# Nanobody variants against ribosome-binding factor A

Target, ribosome-binding factor A from Desulfurobacteriaceae: MRERRRERLKSLLIRELSDILRIEIDLPDNAFVTIHDVHLSKDGSKVTVFISALKKEDAIKAVEILNKATGYIHHILGKRLKLKVVPRPEFVISPGDLL

Starting nanobody, numbered sequentially along the chain: EVQLVESGGGLVQPGGSLTLSCAASGSIDRYNVMAWYRQAPGKKRELVAGIYKNGGEVYMDSVKGRFTISRDNAKNSVYLQMNSLRAEDTAVYYCTAWKYNPGSGSLIAYWGQGTLVTVSS

Structure prediction before any mutation:
């Protein structure tokens, strides 16, 4: 059964990515950017990271900043996680912030 | 500018299944996210499920494990498979397409007219 492992990996990714965003990325203003959830690809090579903020405008701008920093974030994630395949992140606005 | 037309709504018994379809008038791979929203009488419109351009999927908690979103770029279509339907799933379901404008921090949204799903109790 691979399902328990995938759920543990999702939880780990949310925690580690949240720390990376807070510590390593200089986001503009007090946007209160948070990770709502993640979606792992079937092979575990990619992770979609759902971003929320207090204002939708701030979430959209944060996604732009984070996606420009994907390589840096992926590198830090690889150093923190001792995985054979480290998921490459892509950041998107949470659908709840689309309204 | 895209037009979105939903179909597949109807009356179904609790525990039943329906598949909603959303046909787009143009390419759907141009939008950052395609999503299904619903609005029950007297309630605010709420997200049901979304599928992002990169294939990422998101679901509201109450539908996780019961609903599945999918897309077919060749047919410019998005689908919502709804299983184990409950009375609380009764609503008008809307297909949406969203495009970000990161420079201005704004969104552009396109909405279908909706399709009614009624789960009898």
């Amino acid at each position: 059964m691979r399902e328990r492992r995938r759920e543990r990996l999702k939880s780990l990714l949310i925690r580690e990515l949240s720390d990376i965003l807070r510590i390593e990325i200089d986001l503009p203003d007090n946007a209160f950017v948070t990770i709502h959830d993640v979606h792992l690809s079937k092979d575990g090579s990619k992770v979609t990271v759902f971003i929320s903020a207090l204002k939708k405008e701030d979430a959209i701008k944060a996604v732009e900043i984070l996606n420009k920093a994907t390589g840096y974030i992926h590198h830090i994630l690889g150093k923190r996680l001792k995985l054979k395949v480290v998921p490459r992140p892509e950041f998107v606005i949470s659908p709840g912030d689309l309204l | 500018e895209v037009q979105l037309v939903e179909s597949g709504g109807g009356l179904v018994q609790p525990g039943g299944s329906l598949t909603l379809s959303c046909a787009a008038s143009g390419s759907i791979d141009r939008y950052n996210v395609m999503a299904w929203y619903r609005q029950a009488p007297g309630k605010k419109r709420e997200l049901v499920a979304g599928i992002y351009k990169n294939g990422g999927e998101v679901y509201m908690d109450s539908v996780k494990g019961r609903f599945t979103i999918s897309r077919d770029n060749a047919k410019n279509s998005v689908y919502l498979q709804m299983n184990s339907l409950r009375a609380e799933d009764t609503a008008v379901y809307y297909c949406t397409a969203w495009k970000y404008n990161p420079g201005s921090g704004s969104l552009i949204a396109y909405w279908g007219q909706g399709t009614l799903v009624t789960v009898s109790s």

All structures and outcomes here are computed predictions, and none is a laboratory measurement.

(1) Swapping Y to R at position 52 and G to D at position 55, in the binder's CDR2, is predicted to impair binding severely. Y52 originally lies against target F50, V92, I93 and P95 and hydrogen-bonds to the I93 backbone, while G55 grazes target H39. No reliable pose emerges, perhaps because charge suits this largely nonpolar patch poorly.

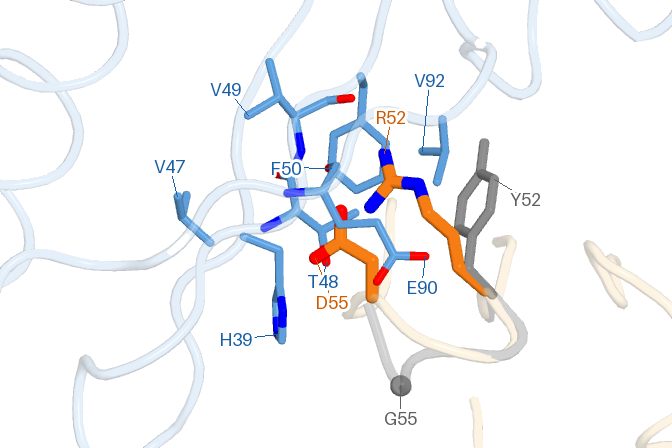
R52 and D55 overlaid on the earlier pose near target H39, F50 and V92, with old side chains gray, new ones orange and target residues blue. In every panel, a dashed line is a polar contact in that particular model; only those that persist from model to model count as bonds in the text.

(2) With Y to W at position 52 and V to Y at position 58, the design ties with the incumbent, which stays. W52 trades target I93 and its hydrogen bond for L98, and Y58 keeps target P95 but loses F50. Larger rings appear to redistribute contacts without benefit.

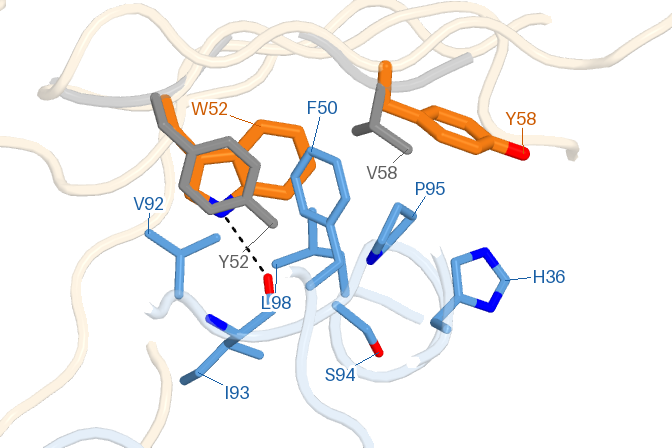
The swaps to W52 and Y58 beside target F50, V92, P95 and L98.

(3) N to H at position 54 with G to P at position 55 is far inferior by the score. Binder N54 hydrogen-bonds to T48 and E90 on the target's strands, and the variant cannot be placed reliably. Losing those bonds or stiffening the loop with proline could be responsible.

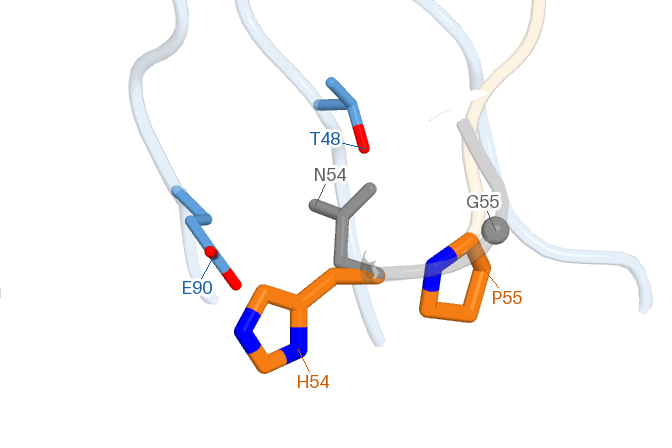
H54 and P55 overlaid on the earlier pose near target T48 and E90.

(4) In CDR3, W to I at position 98 and P to Y at position 102 are predicted to improve binding greatly, giving a new incumbent. I98 meets target L99 where tryptophan met L98, and Y102 keeps proline's helical partners, target I60 and E64. Binder L107 and A109 also gain target L99, framework Y37 moves its hydrogen bond from the target's P95 backbone to that of L99, and binder Y52 loses P95. Better burial of L99 may help, but neither swap is isolated.

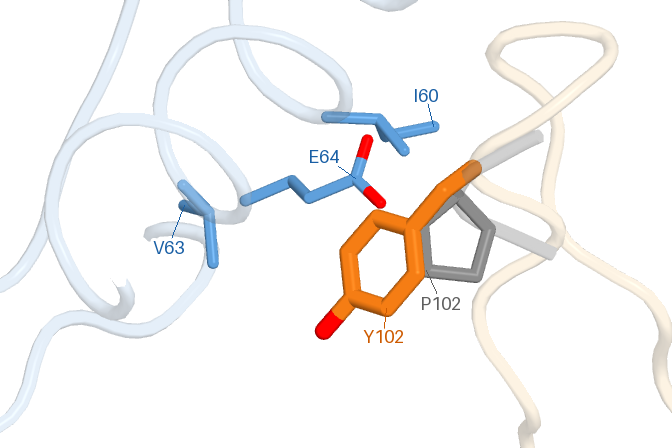
The swap to Y102 beside target I60, V63 and E64.

(5) Y to F at position 52 with S to V at position 104 is inferior by the score. Lacking the hydroxyl, F52 loses target I93 and its backbone hydrogen bond, though it gains L98. Either residue at 104 only skims target E57 and K61, so valine probably adds little buried surface.

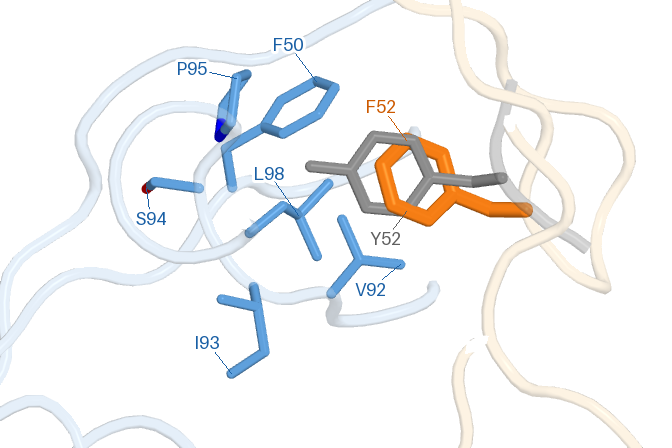
The swap to F52 among target F50, V92, I93 and L98.

(6) Swapping Y to N at position 102 and L to V at position 107 sharply impairs predicted binding. N102 keeps target E64 but loses I60, and V107 scarcely reaches target I60, L98 and L99, which leucine covered. Binder Y37 also loses its hydrogen bond. The shorter side chains seem to leave hydrophobic surface uncovered.

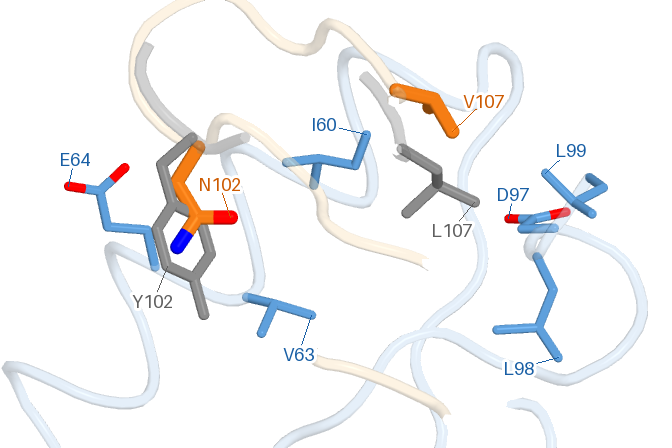
The swaps to N102 and V107 near target I60, E64, L98 and L99.

(7) A design with Y to W at position 100 and Y to F at position 102 is inferior by the score. W100 gains target V92 and L98 but gives up V63 and a hydrogen bond to the I93 backbone, while F102 adds V63. The new nonpolar contacts may not repay the lost bond.

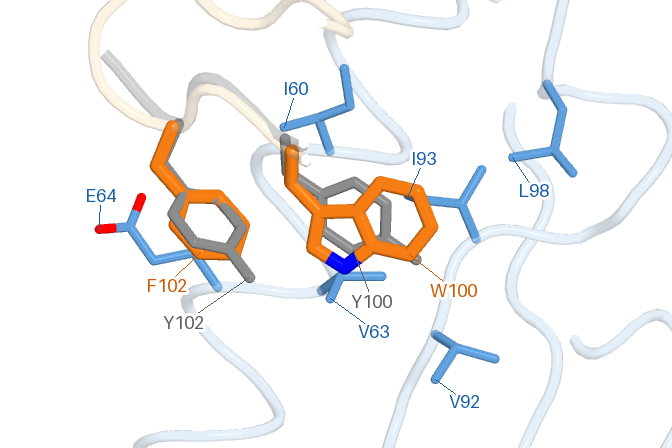
The swaps to W100 and F102 near target I60, V63 and I93.

(8) Y to L at position 52 with G to Y at position 105 is superior by the score and becomes the incumbent. L52 retains only target F50. Where glycine merely brushed the target helix, Y105 rests on E57, I60 and K61 and hydrogen-bonds to E64, plausibly outweighing the losses in CDR2.

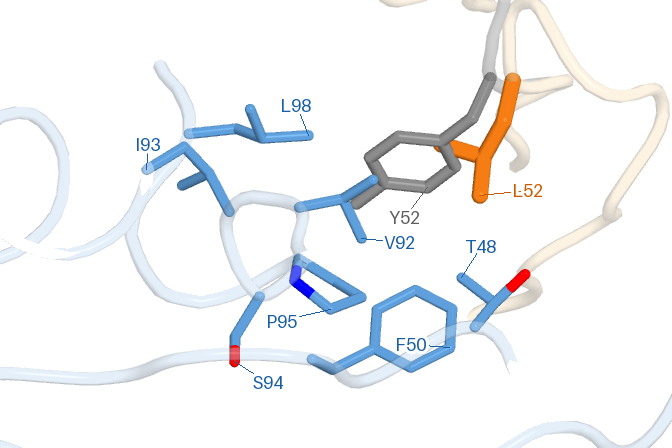
The swap to L52 near target F50, V92 and I93.

(9) Y to L at position 102 and Y to G at position 105 are predicted to impair binding greatly. Both tyrosines lay on the target helix around I60 and E64, and no dependable pose remains. Removing the side chain at 105 presumably undoes the recent gain.

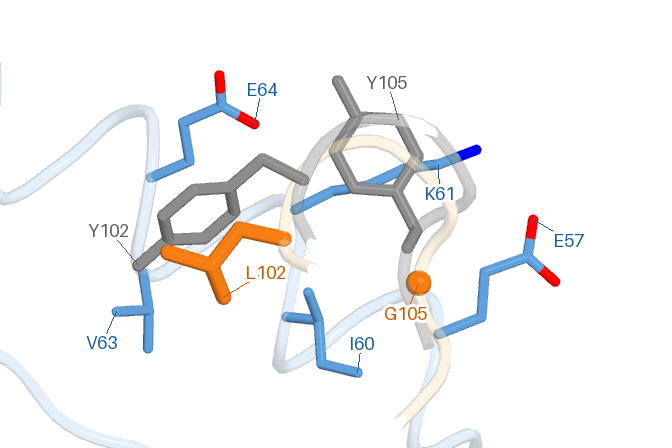
The swaps to L102 and G105 near target I60, K61 and E64.

(10) E to R at binder position 57 with Y to F at position 105 is far inferior by the score. The binder's glutamate only grazed target H39, and phenylalanine cannot make tyrosine's bond to target E64. Without a trustworthy pose, the contacts do not explain the loss.

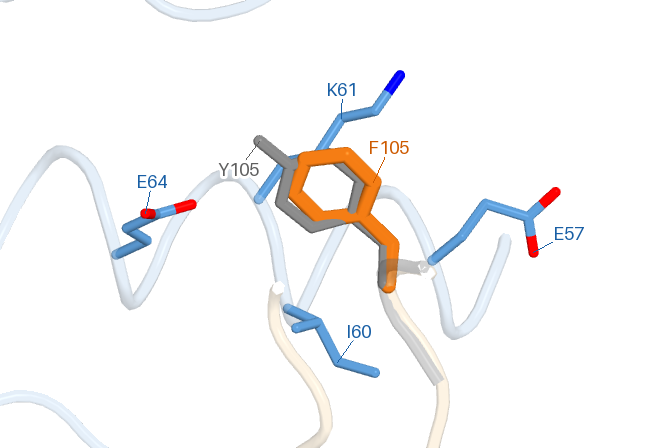
The swap to F105 near target E57, I60, K61 and E64.

(11) Swapping Y to L at both positions 102 and 105 strongly impairs predicted binding. Two rings that covered the target helix between E57 and E64 disappear together, and placement becomes uncertain. This incumbent apparently cannot spare both.

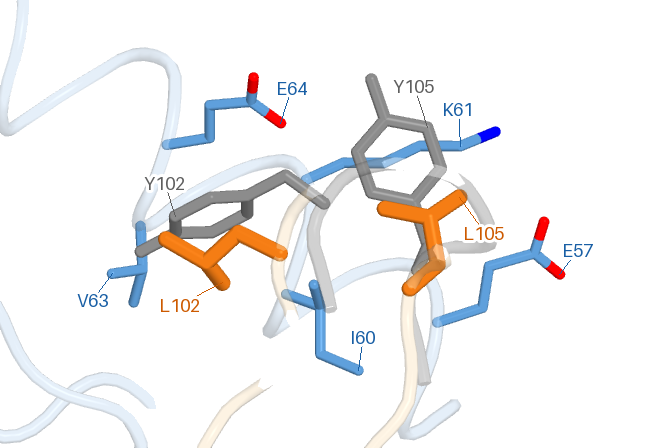
The swaps to L102 and L105 near target E57, I60 and E64.

(12) With V to A at position 33 and Y to E at position 102, the design is far inferior by the score. It has no credible pose. Alanine shortens a CDR1 residue that touched target L98, and glutamate puts negative charge near target I60 and E64, where it may be repelled.

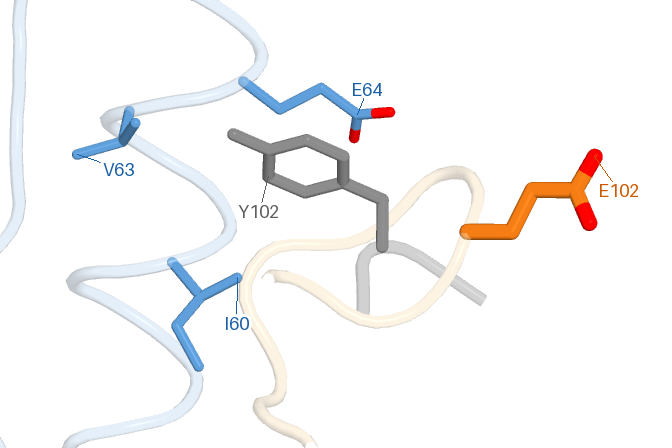
E102 overlaid on the earlier pose near target I60, V63 and E64.

(13) G to V at position 56 and Y to L at position 105 are predicted to improve binding, and both carry forward. V56 reaches target H39, where glycine had no stable contact, and binder L52 gains target V92. L105 keeps target E57 and K61 but loses I60 and the E64 hydrogen bond, so that bond appears dispensable here.

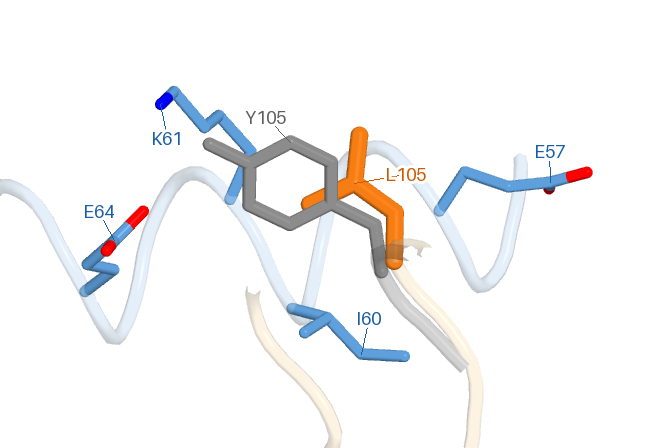
The swap to L105 beside target E57, I60, K61 and E64.

(14) V to Y at position 56 with Y to E at position 102 is far inferior by the score. The swaps replace the partners of target H39, I60 and E64, and no reliable pose results. Glutamate near E64 is again suspect, though tyrosine might also crowd H39.

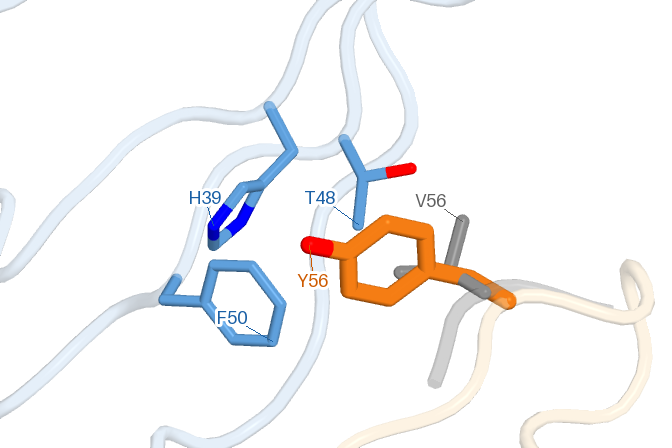
The swap to Y56 near target H39, T48 and F50.

(15) L to Y at position 52 and K to Y at position 53 leave predicted binding essentially unchanged, and the incumbent stays. Y52 keeps target F50 and V92 and restores the I93 backbone bond, with no evident net gain. Neither residue at 53 engages the target steadily.

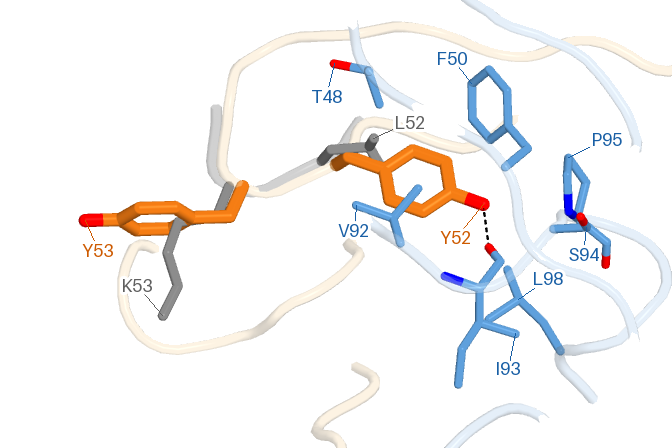
The swaps to Y52 and Y53, shown with target F50, V92 and I93.

(16) Swapping Y to M at position 100 and S to F at position 106 is predicted to impair binding severely. Methionine cannot reproduce tyrosine's hydroxyl bond to target I93, and phenylalanine adds bulk where serine skimmed target I60. Either might explain why the pose is unresolved.

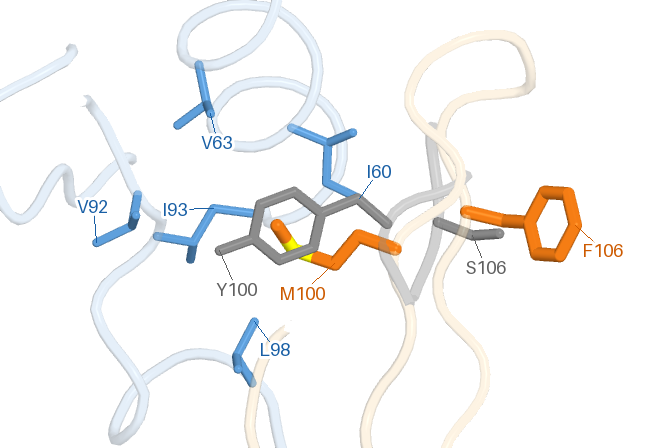
The swaps to M100 and F106 near target I60, V63 and I93.

(17) L to Y at position 52 with Y to L at position 102 is about level by the score and is not kept. Y52 regains the bond to target I93, while L102 holds target E64 but loses I60. Binder V56 and L107 gain target T48 and K56, respectively, which may help compensate.

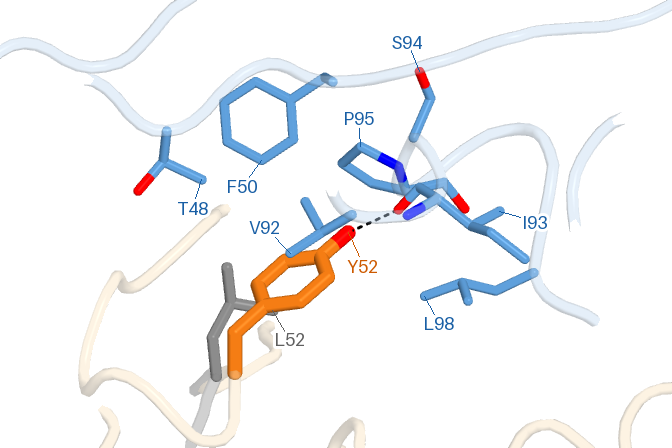
The swap to Y52 near target T48, F50, V92 and I93.

(18) L to V at position 52 and I to A at position 98 impair predicted binding. V52 loses target V92 and hardly reaches F50, and A98 releases target L98 and L99. Binder Y37 shifts its bond back to target P95, while binder L107 and A109 lose I60 and L99, respectively. The smaller side chains probably underfill the interface.

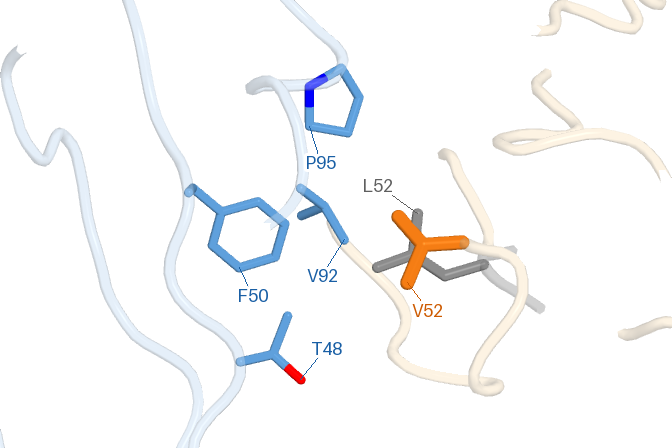
The swap to V52 near target F50, V92 and P95.

(19) V to N at position 56 with Y to W at position 100 is far inferior by the score. The binder adopts a different pose: W100 meets target I14 instead of V63 and I93, and N56 leaves target H39 to graze D29 and N30. This suggests that the original site no longer fits well.

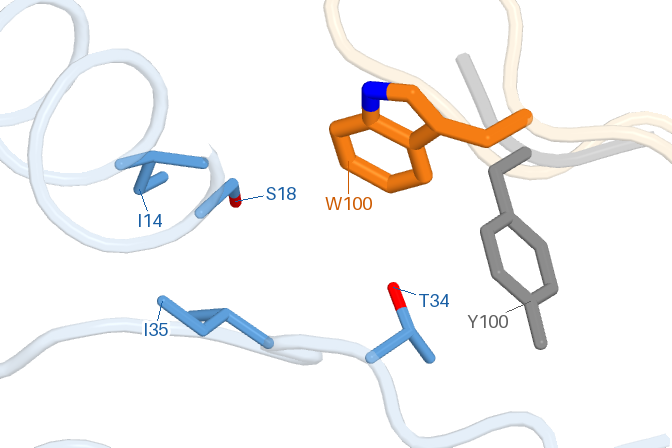
The swap to W100 near target I14, S18, T34 and I35, with the old binder overlaid on the new pose.

The best overall is design 13, which is far superior to the start by the score and has a confidently modelled interface. It carries L52, V56, I98, Y102 and L105: EVQLVESGGGLVQPGGSLTLSCAASGSIDRYNVMAWYRQAPGKKRELVAGILKNGVEVYMDSVKGRFTISRDNAKNSVYLQMNSLRAEDTAVYYCTAIKYNYGSLSLIAYWGQGTLVTVSS

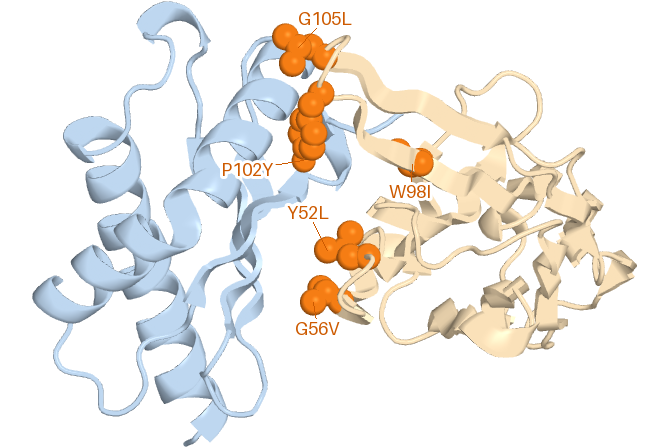
The final complex, with the target pale blue, the binder pale orange and side chains that differ from the start as orange spheres.

The predictions favor a binder that surrounds target L98 and L99 with hydrophobic side chains, here V33, I98, L107, A109 and W111, with Y37 bonding to the L99 backbone. On the target's strands they favor binder Y100 bonding to I93, N54 bonding to T48 and E90, and a compact valine at 56 against H39. Binder position 52 accepts leucine or tyrosine over target F50 and V92, while binder L47 and V58 cover target P95. Along the target helix, the preferred pair is tyrosine at 102 and leucine at 105, although tyrosine also serves at 105 and leucine at 102 is tolerated in one setting.

The predictions disfavor designs with charge at binder position 52 or 102, shortened side chains facing target L98 and L99, or replacements for binder N54 or Y100. Because the swaps come in pairs, each of these single-position preferences remains an inference.